# Designing a minibinder for ATP synthase subunit delta

The target is ATP synthase subunit delta from Bacteroidota.

Target sequence: MSSFRLASRYSKSLLELAQEHNALETVYTEVLGIHALVVASKELKLFLKSPIILPDKKLSVLKKLFDGKVSELTYKFLELLVKKGRETYLPEITAAFIEQYKALKHITTVTLTSATKLDTATVETIVSTLKKQANLATIDLNEVVDESLIGGFILQYGDKQVDASVSRSLQHLSNAVIDDSYVKKY

Starting binder: ESFFKKLKKAIKAFRKQARKVVKKLIKAAAKDDDFDEDVEEEIAEDRMKAIKEGMKAIKKVLKEEKKKRQ

Folding the sequences together gives this model.
Amino acid sequence: MSSFRLASRYSKSLLELAQEHNALETVYTEVLGIHALVVASKELKLFLKSPIILPDKKLSVLKKLFDGKVSELTYKFLELLVKKGRETYLPEITAAFIEQYKALKHITTVTLTSATKLDTATVETIVSTLKKQANLATIDLNEVVDESLIGGFILQYGDKQVDASVSRSLQHLSNAVIDDSYVKKY
Amino acid sequence: ESFFKKLKKAIKAFRKQARKVVKKLIKAAAKDDDFDEDVEEEIAEDRMKAIKEGMKAIKKVLKEEKKKRQ
């Protein structure tokens, strides 16, 4: 079983359990915090992935980090992962939970990359236009500045991309000159 | 004013506050050395407060959003 499928199974179990206990939103915010720690800390990731560190020590660290700081449901889930030897996949499991929560709530993550920080009105116009054209319900917008774009912007959502950057336009024009007019290439 | 924007801010602040604390805790756990446990436990307790407060701040964003919707 791939780590992706394993992570999806554990995250689905937590999601369903959180729904049954009317704790979905609380567990979501806790998983956001747990995920933030495990992706930000190389030391924690390596610690959890270690095959030679005993489960009791991994549990002790997780207890110091999270017991009394998250709901009992979320903490017991972390304990279960260690008991099942799945704590090594905590980054993937928490990531999968966040994506499954967003899918359940019809939230689309949109990344807007621009050469410079765009003003709020421009961002709102781009986002509202995308929302209408792609028929999206709720947008979770990530703004990224990438100075290599020269100008324009790139929108990414799901497996789709709208590339309206100046860098791409210059590349397209250069490729057209190199292709020497209209000659097709297969 | 976006709930997701407030949530991302709280998460970003949490990551910054917690980074050193988590690193020191992991290094202490990896050492398996009992001689320095009292000193590291005192330091760890102060630093674990940052984890608790960060998780609280994330949850507070949710609580405030629920009040608005009701």
């Amino acid at each position: 079983m791939s780590s992706f499928r394993l992570a999806s199974r554990y995250s689905k179990s937590l999601l369903e359990l959180a729904q049954e206990h009317n704790a979905l939103e609380t567990v979501y915010t806790e998983v956001l915090g747990i995920h933030a720690l495990v992706v930000a800390s190389k030391e924690l990731k390596l610690f959890l992935k270690s095959p030679i560190i005993l489960p009791d020590k991994k549990l002790s660290v997780l207890k110091k980090l999270f017991d009394g700081k998250v709901s009992e449901l979320t903490y017991k889930f972390l304990e279960l992962l260690v008991k099942k030897g799945r704590e090594t996949y905590l980054p993937e499991i928490t990531a999968a939970f966040i994506e499954q929560y967003k899918a359940l709530k019809h939230i689309t993550t949109v990344t807007l990359t621009s050469a410079t920080k765009l003003d709020t009105a421009t961002v709102e116009t781009i986002v509202s236009t995308l929302k209408k054209q792609a028929n999206l319900a709720t947008i979770d917008l990530n703004e990224v500045v990438d100075e290599s774009l020269i100008g324009g912007f790139i929108l990414q959502y799901g497996d789709k991309q709208v590339d309206a950057s100046v860098s791409r336009s210059l590349q397209h024009l250069s490729n057209a000159v190199i292709d020497d007019s209209y000659v097709k290439k297969y | 004013e976006s709930f997701f924007k407030k949530l991302k801010k709280a998460i970003k602040a949490f990551r910054k506050q917690a980074r050193k604390v988590v690193k020191k805790l992991i290094k202490a756990a990896a050492k398996d050395d009992d001689f320095d446990e009292d000193v590291e436990e005192e330091i760890a307790e102060d630093r674990m407060k940052a984890i608790k407060e960060g998780m609280k701040a994330i949850k507070k964003v949710l609580k405030e959003e629920k009040k608005k919707r009701q």

All structures and binding effects described here are predicted by computation, not measured in a laboratory.

## Contacts across the binder's three helices

Is E41D a mutation we would regret ordering? Glu41, in the binder's helix 2, has no lasting contact with the target.

Prediction: Probably; modelled binding gets worse, and the mutant has no reliable placement on the target. The contacts do not explain this. Aspartate favors helices less than glutamate does, so the cost may lie in the binder's own fold.

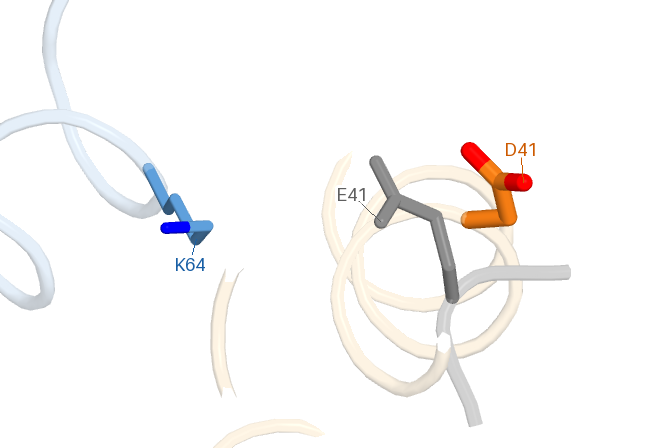
E41D near target Lys64, with the old side chain in gray, the new one in orange and target residues in blue. The close-ups each come from a single predicted structure, whose polar contacts are dashed; the text goes by what most predictions agree on, which may be fewer bonds.

If we introduce F4W/M55K/L62M, should we expect the binder to improve? In helix 1, binder Phe4 rests on the target's strand residues Ile107, Thr138 and Asp140. In helix 3, Met55 lies against target Gly33, Phe66 and Val70, and Leu62 against target Glu25 and Thr29.

Prediction: No, expect a large decline, with no dependable binding arrangement. Tryptophan may crowd the strands, or lysine may put a charge on a mostly nonpolar patch, but the effects cannot be separated.

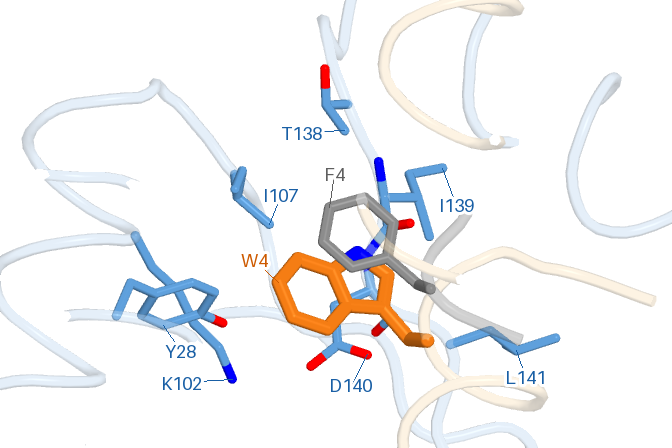
F4W beside target Ile107, Thr138, Ile139 and Asp140.

Does L25W/K52Y/I58W weaken or strengthen binding? Binder Leu25, in helix 1, touches target Lys64 and Leu65. In helix 3, Lys52 touches target Lys69, and Ile58 touches target Thr29.

Prediction: It is expected to weaken binding greatly, leaving the binder's position uncertain. Three bulky aromatic side chains may be more than these closely packed helices can fit, though none can be singled out.

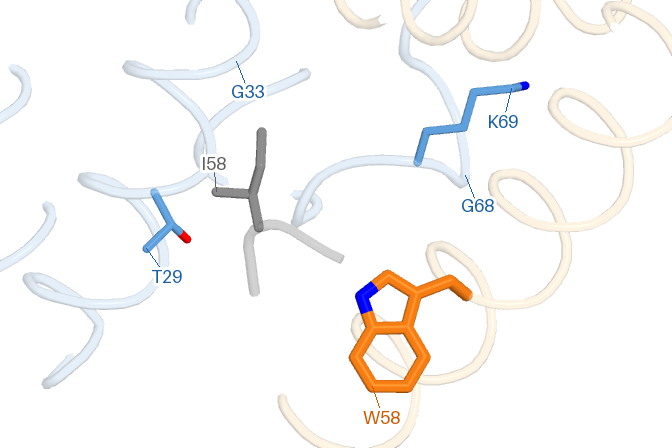
I58W near target Thr29, Gly33 and Lys69, with the mutant overlaid on the earlier design's pose.

## The middle of helix 1

Would we regret ordering F14M? Binder Phe14 lies over Gly33 and Leu37 on a target helix.

Prediction: Probably; computed binding gets far worse, and no trustworthy complex emerges. Glycine has no side chain and leaves a shallow hollow that a flat ring can cover. Methionine is also hydrophobic, but is likely too narrow and flexible to replace that ring.

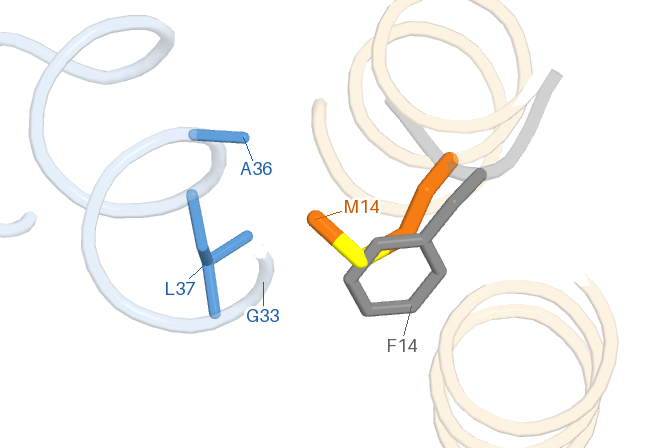
F14M facing target Gly33, Ala36 and Leu37.

Should we expect an improvement from F14S/K23L/I51L? Binder Phe14 covers target Gly33 and Leu37, Lys23 leans on target Glu43, and helix 3's Ile51 meets target Leu65 and Lys69.

Prediction: No, expect a steep decline and no well-defined docking. Losing the Phe14 ring is a plausible cause, given the F14M result, but the other two mutations may contribute.

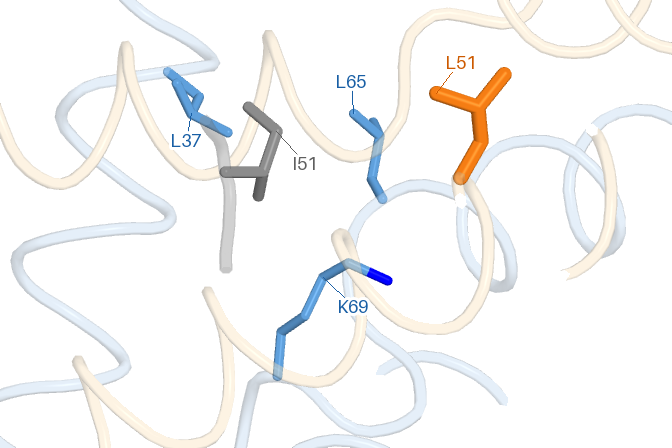
I51L near target Leu37, Leu65 and Lys69, with the mutant superimposed on the earlier design's pose.

Does R15V weaken or strengthen binding? Binder Arg15 stretches across target Ala36 and Ala40.

Prediction: It greatly strengthens modelled binding, and this mutant becomes the current lead. Val15 keeps the contact with target Ala36. Binder Ala18 now reaches target Leu37, and binder Arg19 settles on target Ala40 and hydrogen-bonds to its backbone. Binder Ala29 and Met48 lose their contacts with target Phe47 and Leu65, respectively. A compact, nonpolar side chain probably suits this alanine surface better than a long, charged one, letting its neighbors move in.

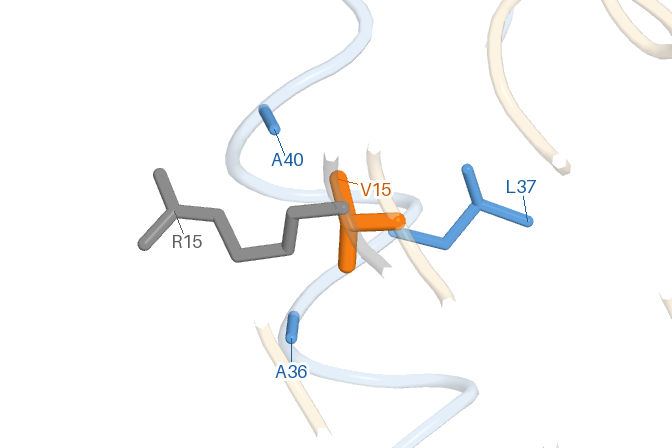
R15V opposite target Ala36, Leu37 and Ala40.

## Helix 3 and the far end of helix 1

Is K66P something we would regret adding to the current lead? Binder Lys66, late in helix 3, only grazes target Glu25.

Prediction: Probably; predicted binding gets worse. Pro66 makes no persistent contact, although binder Ala29 regains target Phe47. Proline cannot donate a backbone hydrogen bond, so it may fray the end of the helix.

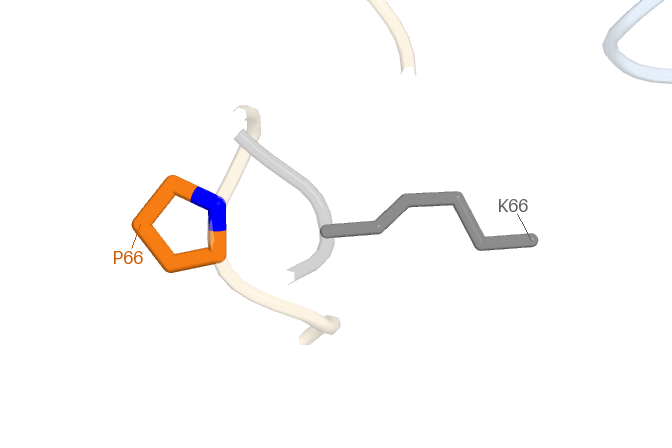
K66P, with the old binder overlaid on the new pose and no target residue close enough to show.

If we introduce K23Y, should we expect the binder to improve? Binder Lys23, in helix 1, rests against target Glu43.

Prediction: No, expect no meaningful change, so the current lead stays. Tyr23 rests against the same glutamate. The lysine formed no steady salt bridge, which may be why its charge appears dispensable.

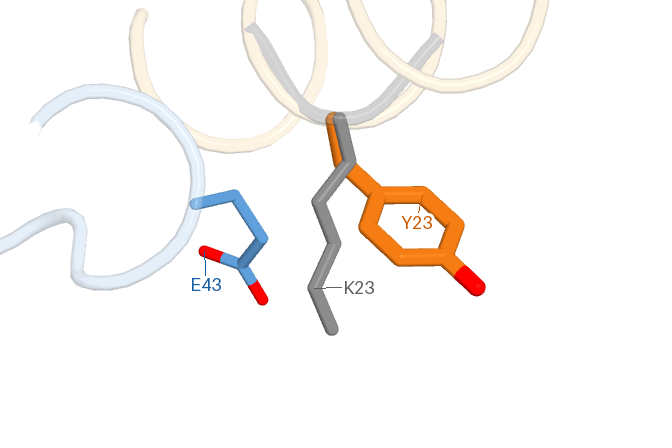
K23Y next to target Glu43.

Does I58T weaken or strengthen binding? Binder Ile58, in helix 3, sits against target Thr29.

Prediction: It sharply weakens computed binding. Thr58 only brushes target Thr29, and other contacts rearrange. Binder Ile51 loses target Leu65, Lys52 loses target Lys69, Met48 moves from target Lys64 to Lys69, and Val15 gains target Leu37. Threonine is branched like isoleucine but smaller and polar, so it probably supplies too little hydrophobic surface to seat helix 3.

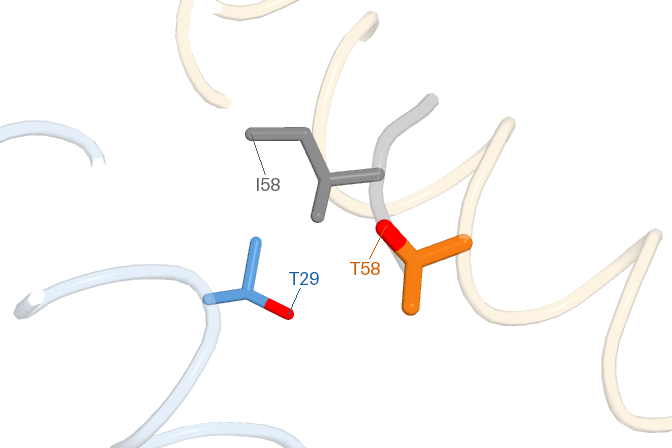
I58T at target Thr29, with the old binder superimposed on the new pose.

Would we regret ordering L25F? Binder Leu25 lies on target Lys64 and Leu65.

Prediction: Not really; modelled binding is about the same, and the mutation is not kept. Phe25 touches target Val61 and Lys64, while binder Met48 picks up target Leu65. Binder Val22, Ala29 and Met55 lose target Leu65, Lys57 and Glu30, respectively. The ring seems to fit by redistributing contacts, with no net gain.

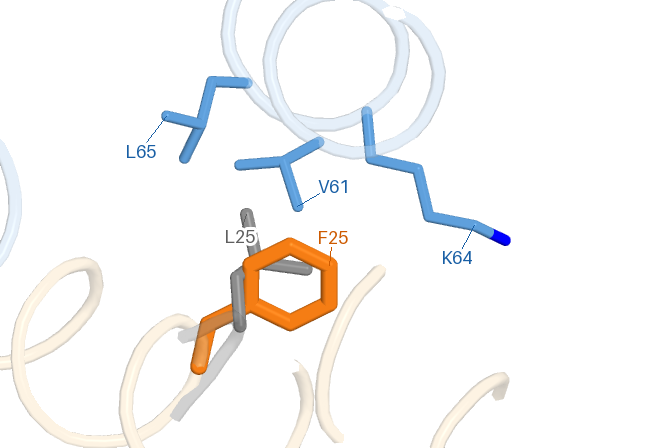
L25F among target Val61, Lys64 and Leu65.

## The hydrophobic face of helix 1

Should we expect F4L/F14M/V21I to improve the binder? Binder Phe4 covers target Ile107, Thr138, Ile139 and Asp140. Phe14 covers target Gly33 and Leu37, and Val21 just skims target Leu65.

Prediction: No, expect a large decline, with the binder no longer placed reliably. F14M did this alone in the starting design and could account for the result, so we learn little about Leu4 or Ile21.

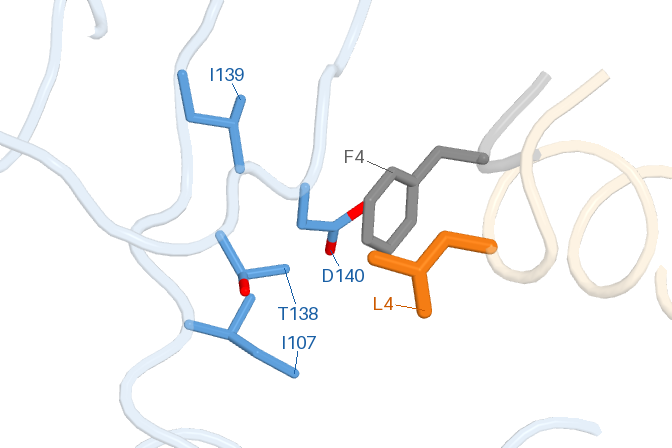
F4L against target Ile107, Thr138, Ile139 and Asp140.

Does L7F weaken or strengthen binding? Binder Leu7 nestles against target Leu32.

Prediction: It weakens predicted binding. Phe7 contacts target Thr29 instead of Leu32, and binder Met55 loses target Glu30. The rigid ring probably cannot occupy the leucine's place and gives up a well-matched hydrophobic contact.

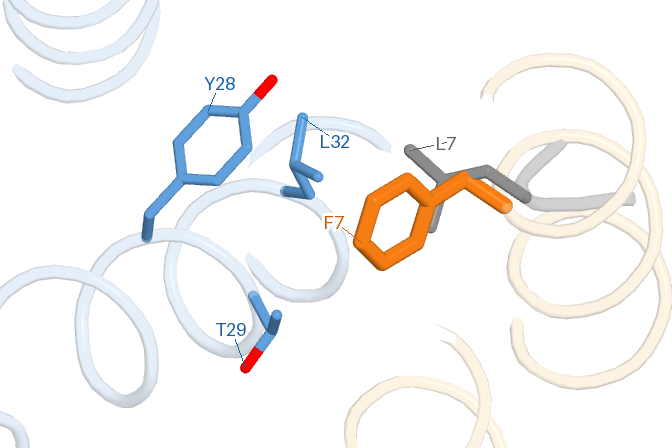
L7F near target Tyr28, Thr29 and Leu32.

Is I11V a mutation we would regret ordering? Binder Ile11, one helical turn past Leu7, also touches target Leu32.

Prediction: Not really; computed binding is essentially unchanged, and the current lead keeps Ile11. Val11 makes only glancing contact with target Leu32 and Ala36. Because valine remains branched and nonpolar, losing one carbon may cost little here.

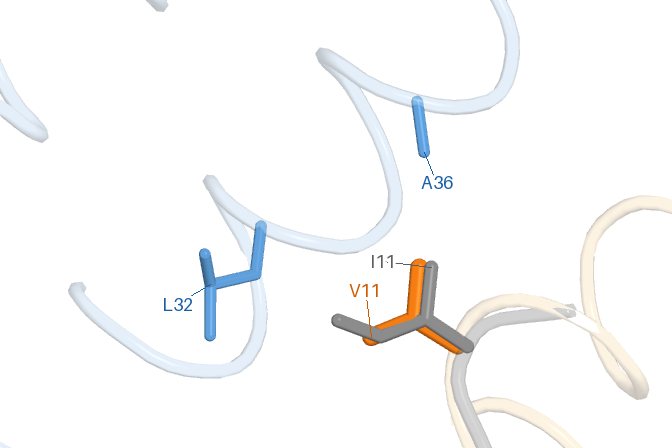
I11V beside target Leu32 and Ala36.

## Charged positions in and around the interface

If we introduce D38L, should we expect the binder to improve? Binder Asp38 sits in an acidic stretch of helix 2 and has no consistent contact with the target.

Prediction: Yes, improvement is expected, and this mutant becomes the current lead. Leu38 has no consistent target contact either. Binder Ala29 shifts from target Lys57 to Phe47, and binder Ile51 loses target Leu65, which does not clearly explain the gain. Leucine may steady helix 2, since it favors helices and removes one of several crowded negative charges.

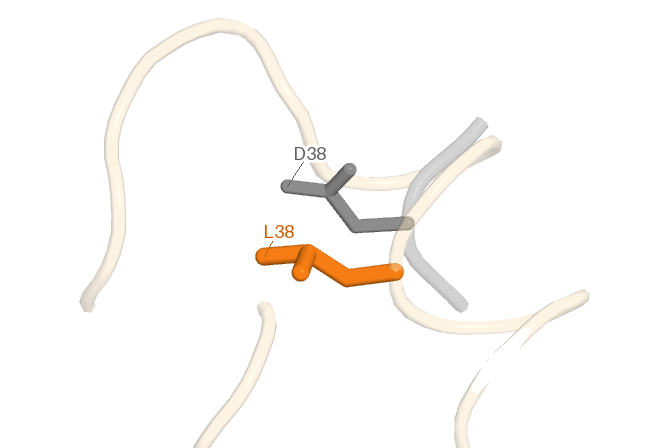
D38L, with no target residue near enough to be drawn.

Does L7K/K8Y/R19N weaken or strengthen binding? Binder Leu7 touches target Leu32. Lys8 forms a salt bridge with target Asp140 and hydrogen-bonds to target Asn142 and the Leu141 backbone. Arg19 lies on target Ala40 and hydrogen-bonds to its backbone.

Prediction: It greatly weakens modelled binding. The binder shifts: Lys7 takes over the salt bridge to target Asp140, Tyr8 finds no stable partner, and Asn19 hydrogen-bonds to target Ser41. Binder Phe4, Phe14 and Leu62 lose target Ile139, Leu37 and Glu25, respectively. The new polar links apparently do not repay the lost packing and hydrogen bonds, though no single mutation can be blamed.

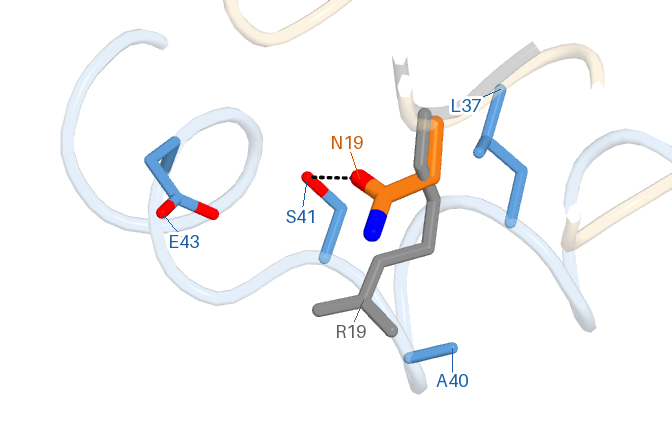
R19N near target Leu37, Ala40, Ser41 and Glu43.

Would we regret ordering K8R/V22A/K59H? Binder Lys8 bonds with target Asp140, Leu141 and Asn142, and Val22 touches target Leu37, Leu44 and Leu65. In helix 3, Lys59 lies along target Thr29 and Glu30, forming a salt bridge with the glutamate.

Prediction: No, predicted binding improves, and this mutant becomes the current lead. Arg8 keeps the salt bridge to target Asp140 and the hydrogen bond to the Leu141 backbone, but not the one to Asn142. Ala22 retains only target Leu65. His59 rests on target Glu30 and hydrogen-bonds to it.

Elsewhere, binder Leu7 gains target Thr29, Met55 gains target Lys69, and Phe14 loses target Leu37. Binder Lys5 comes close to the like-charged target Lys117. Arginine and histidine both preserve polar pairing with acidic partners, and the smaller alanine may let the helix settle differently, but the gain belongs to the three mutations together.

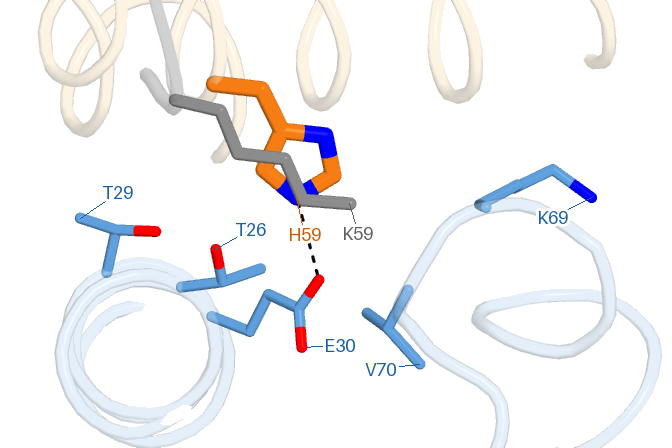
K59H near target Thr26, Thr29 and Glu30.

## The complete interface

The best design overall carries K8R/R15V/V22A/D38L/K59H. It is predicted to bind far better than the starting binder, with a confidently modelled interface.

Final binder: ESFFKKLRKAIKAFVKQARKVAKKLIKAAAKDDDFDELVEEEIAEDRMKAIKEGMKAIHKVLKEEKKKRQ

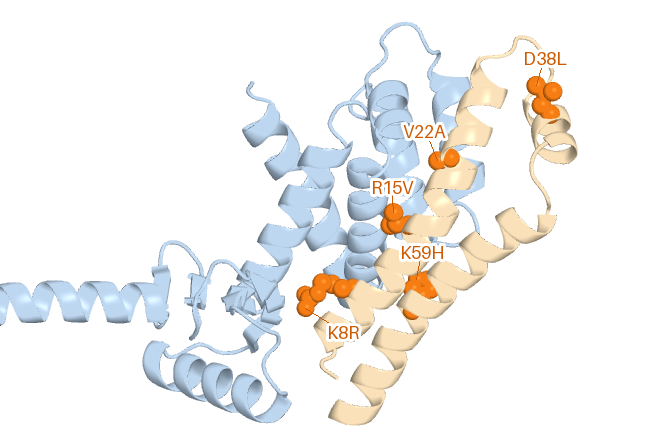
The final complex, with the target in pale blue, the binder in pale orange and side chains that differ from the start as orange spheres.

## What the target wants from a binder

The predictions favor nonpolar side chains of the right shape along the target helix running from Glu25 to Leu37. In the binder, that means leucine at 7 against target Leu32, isoleucine or valine at 11, phenylalanine at 14 over target Gly33, and isoleucine at 58 against target Thr29. Single mutations point most strongly to keeping Phe14 and Ile58, and to a compact valine at 15 facing target Ala36.

Around this core, the favored design has Phe4 on the target's strands, Arg8 paired with target Asp140, Arg19 bonded to the target Ala40 backbone, and His59 with target Glu30. It also uses Met55 and Leu62 in helix 3, though none of these positions was tested alone. Binder Ile26, Phe35 and Asp36, never mutated, extend the interface toward target Phe47 and Lys64. Binder positions 23 and 25 accept tyrosine and phenylalanine, respectively, with no predicted benefit.

The predictions disfavor removing the ring at binder position 14, adding one at 7, placing a small polar residue at 58, and introducing several bulky aromatics at once. They also favor helix-friendly residues away from the main contacts: leucine over aspartate at 38, glutamate over aspartate at 41, and no proline at 66.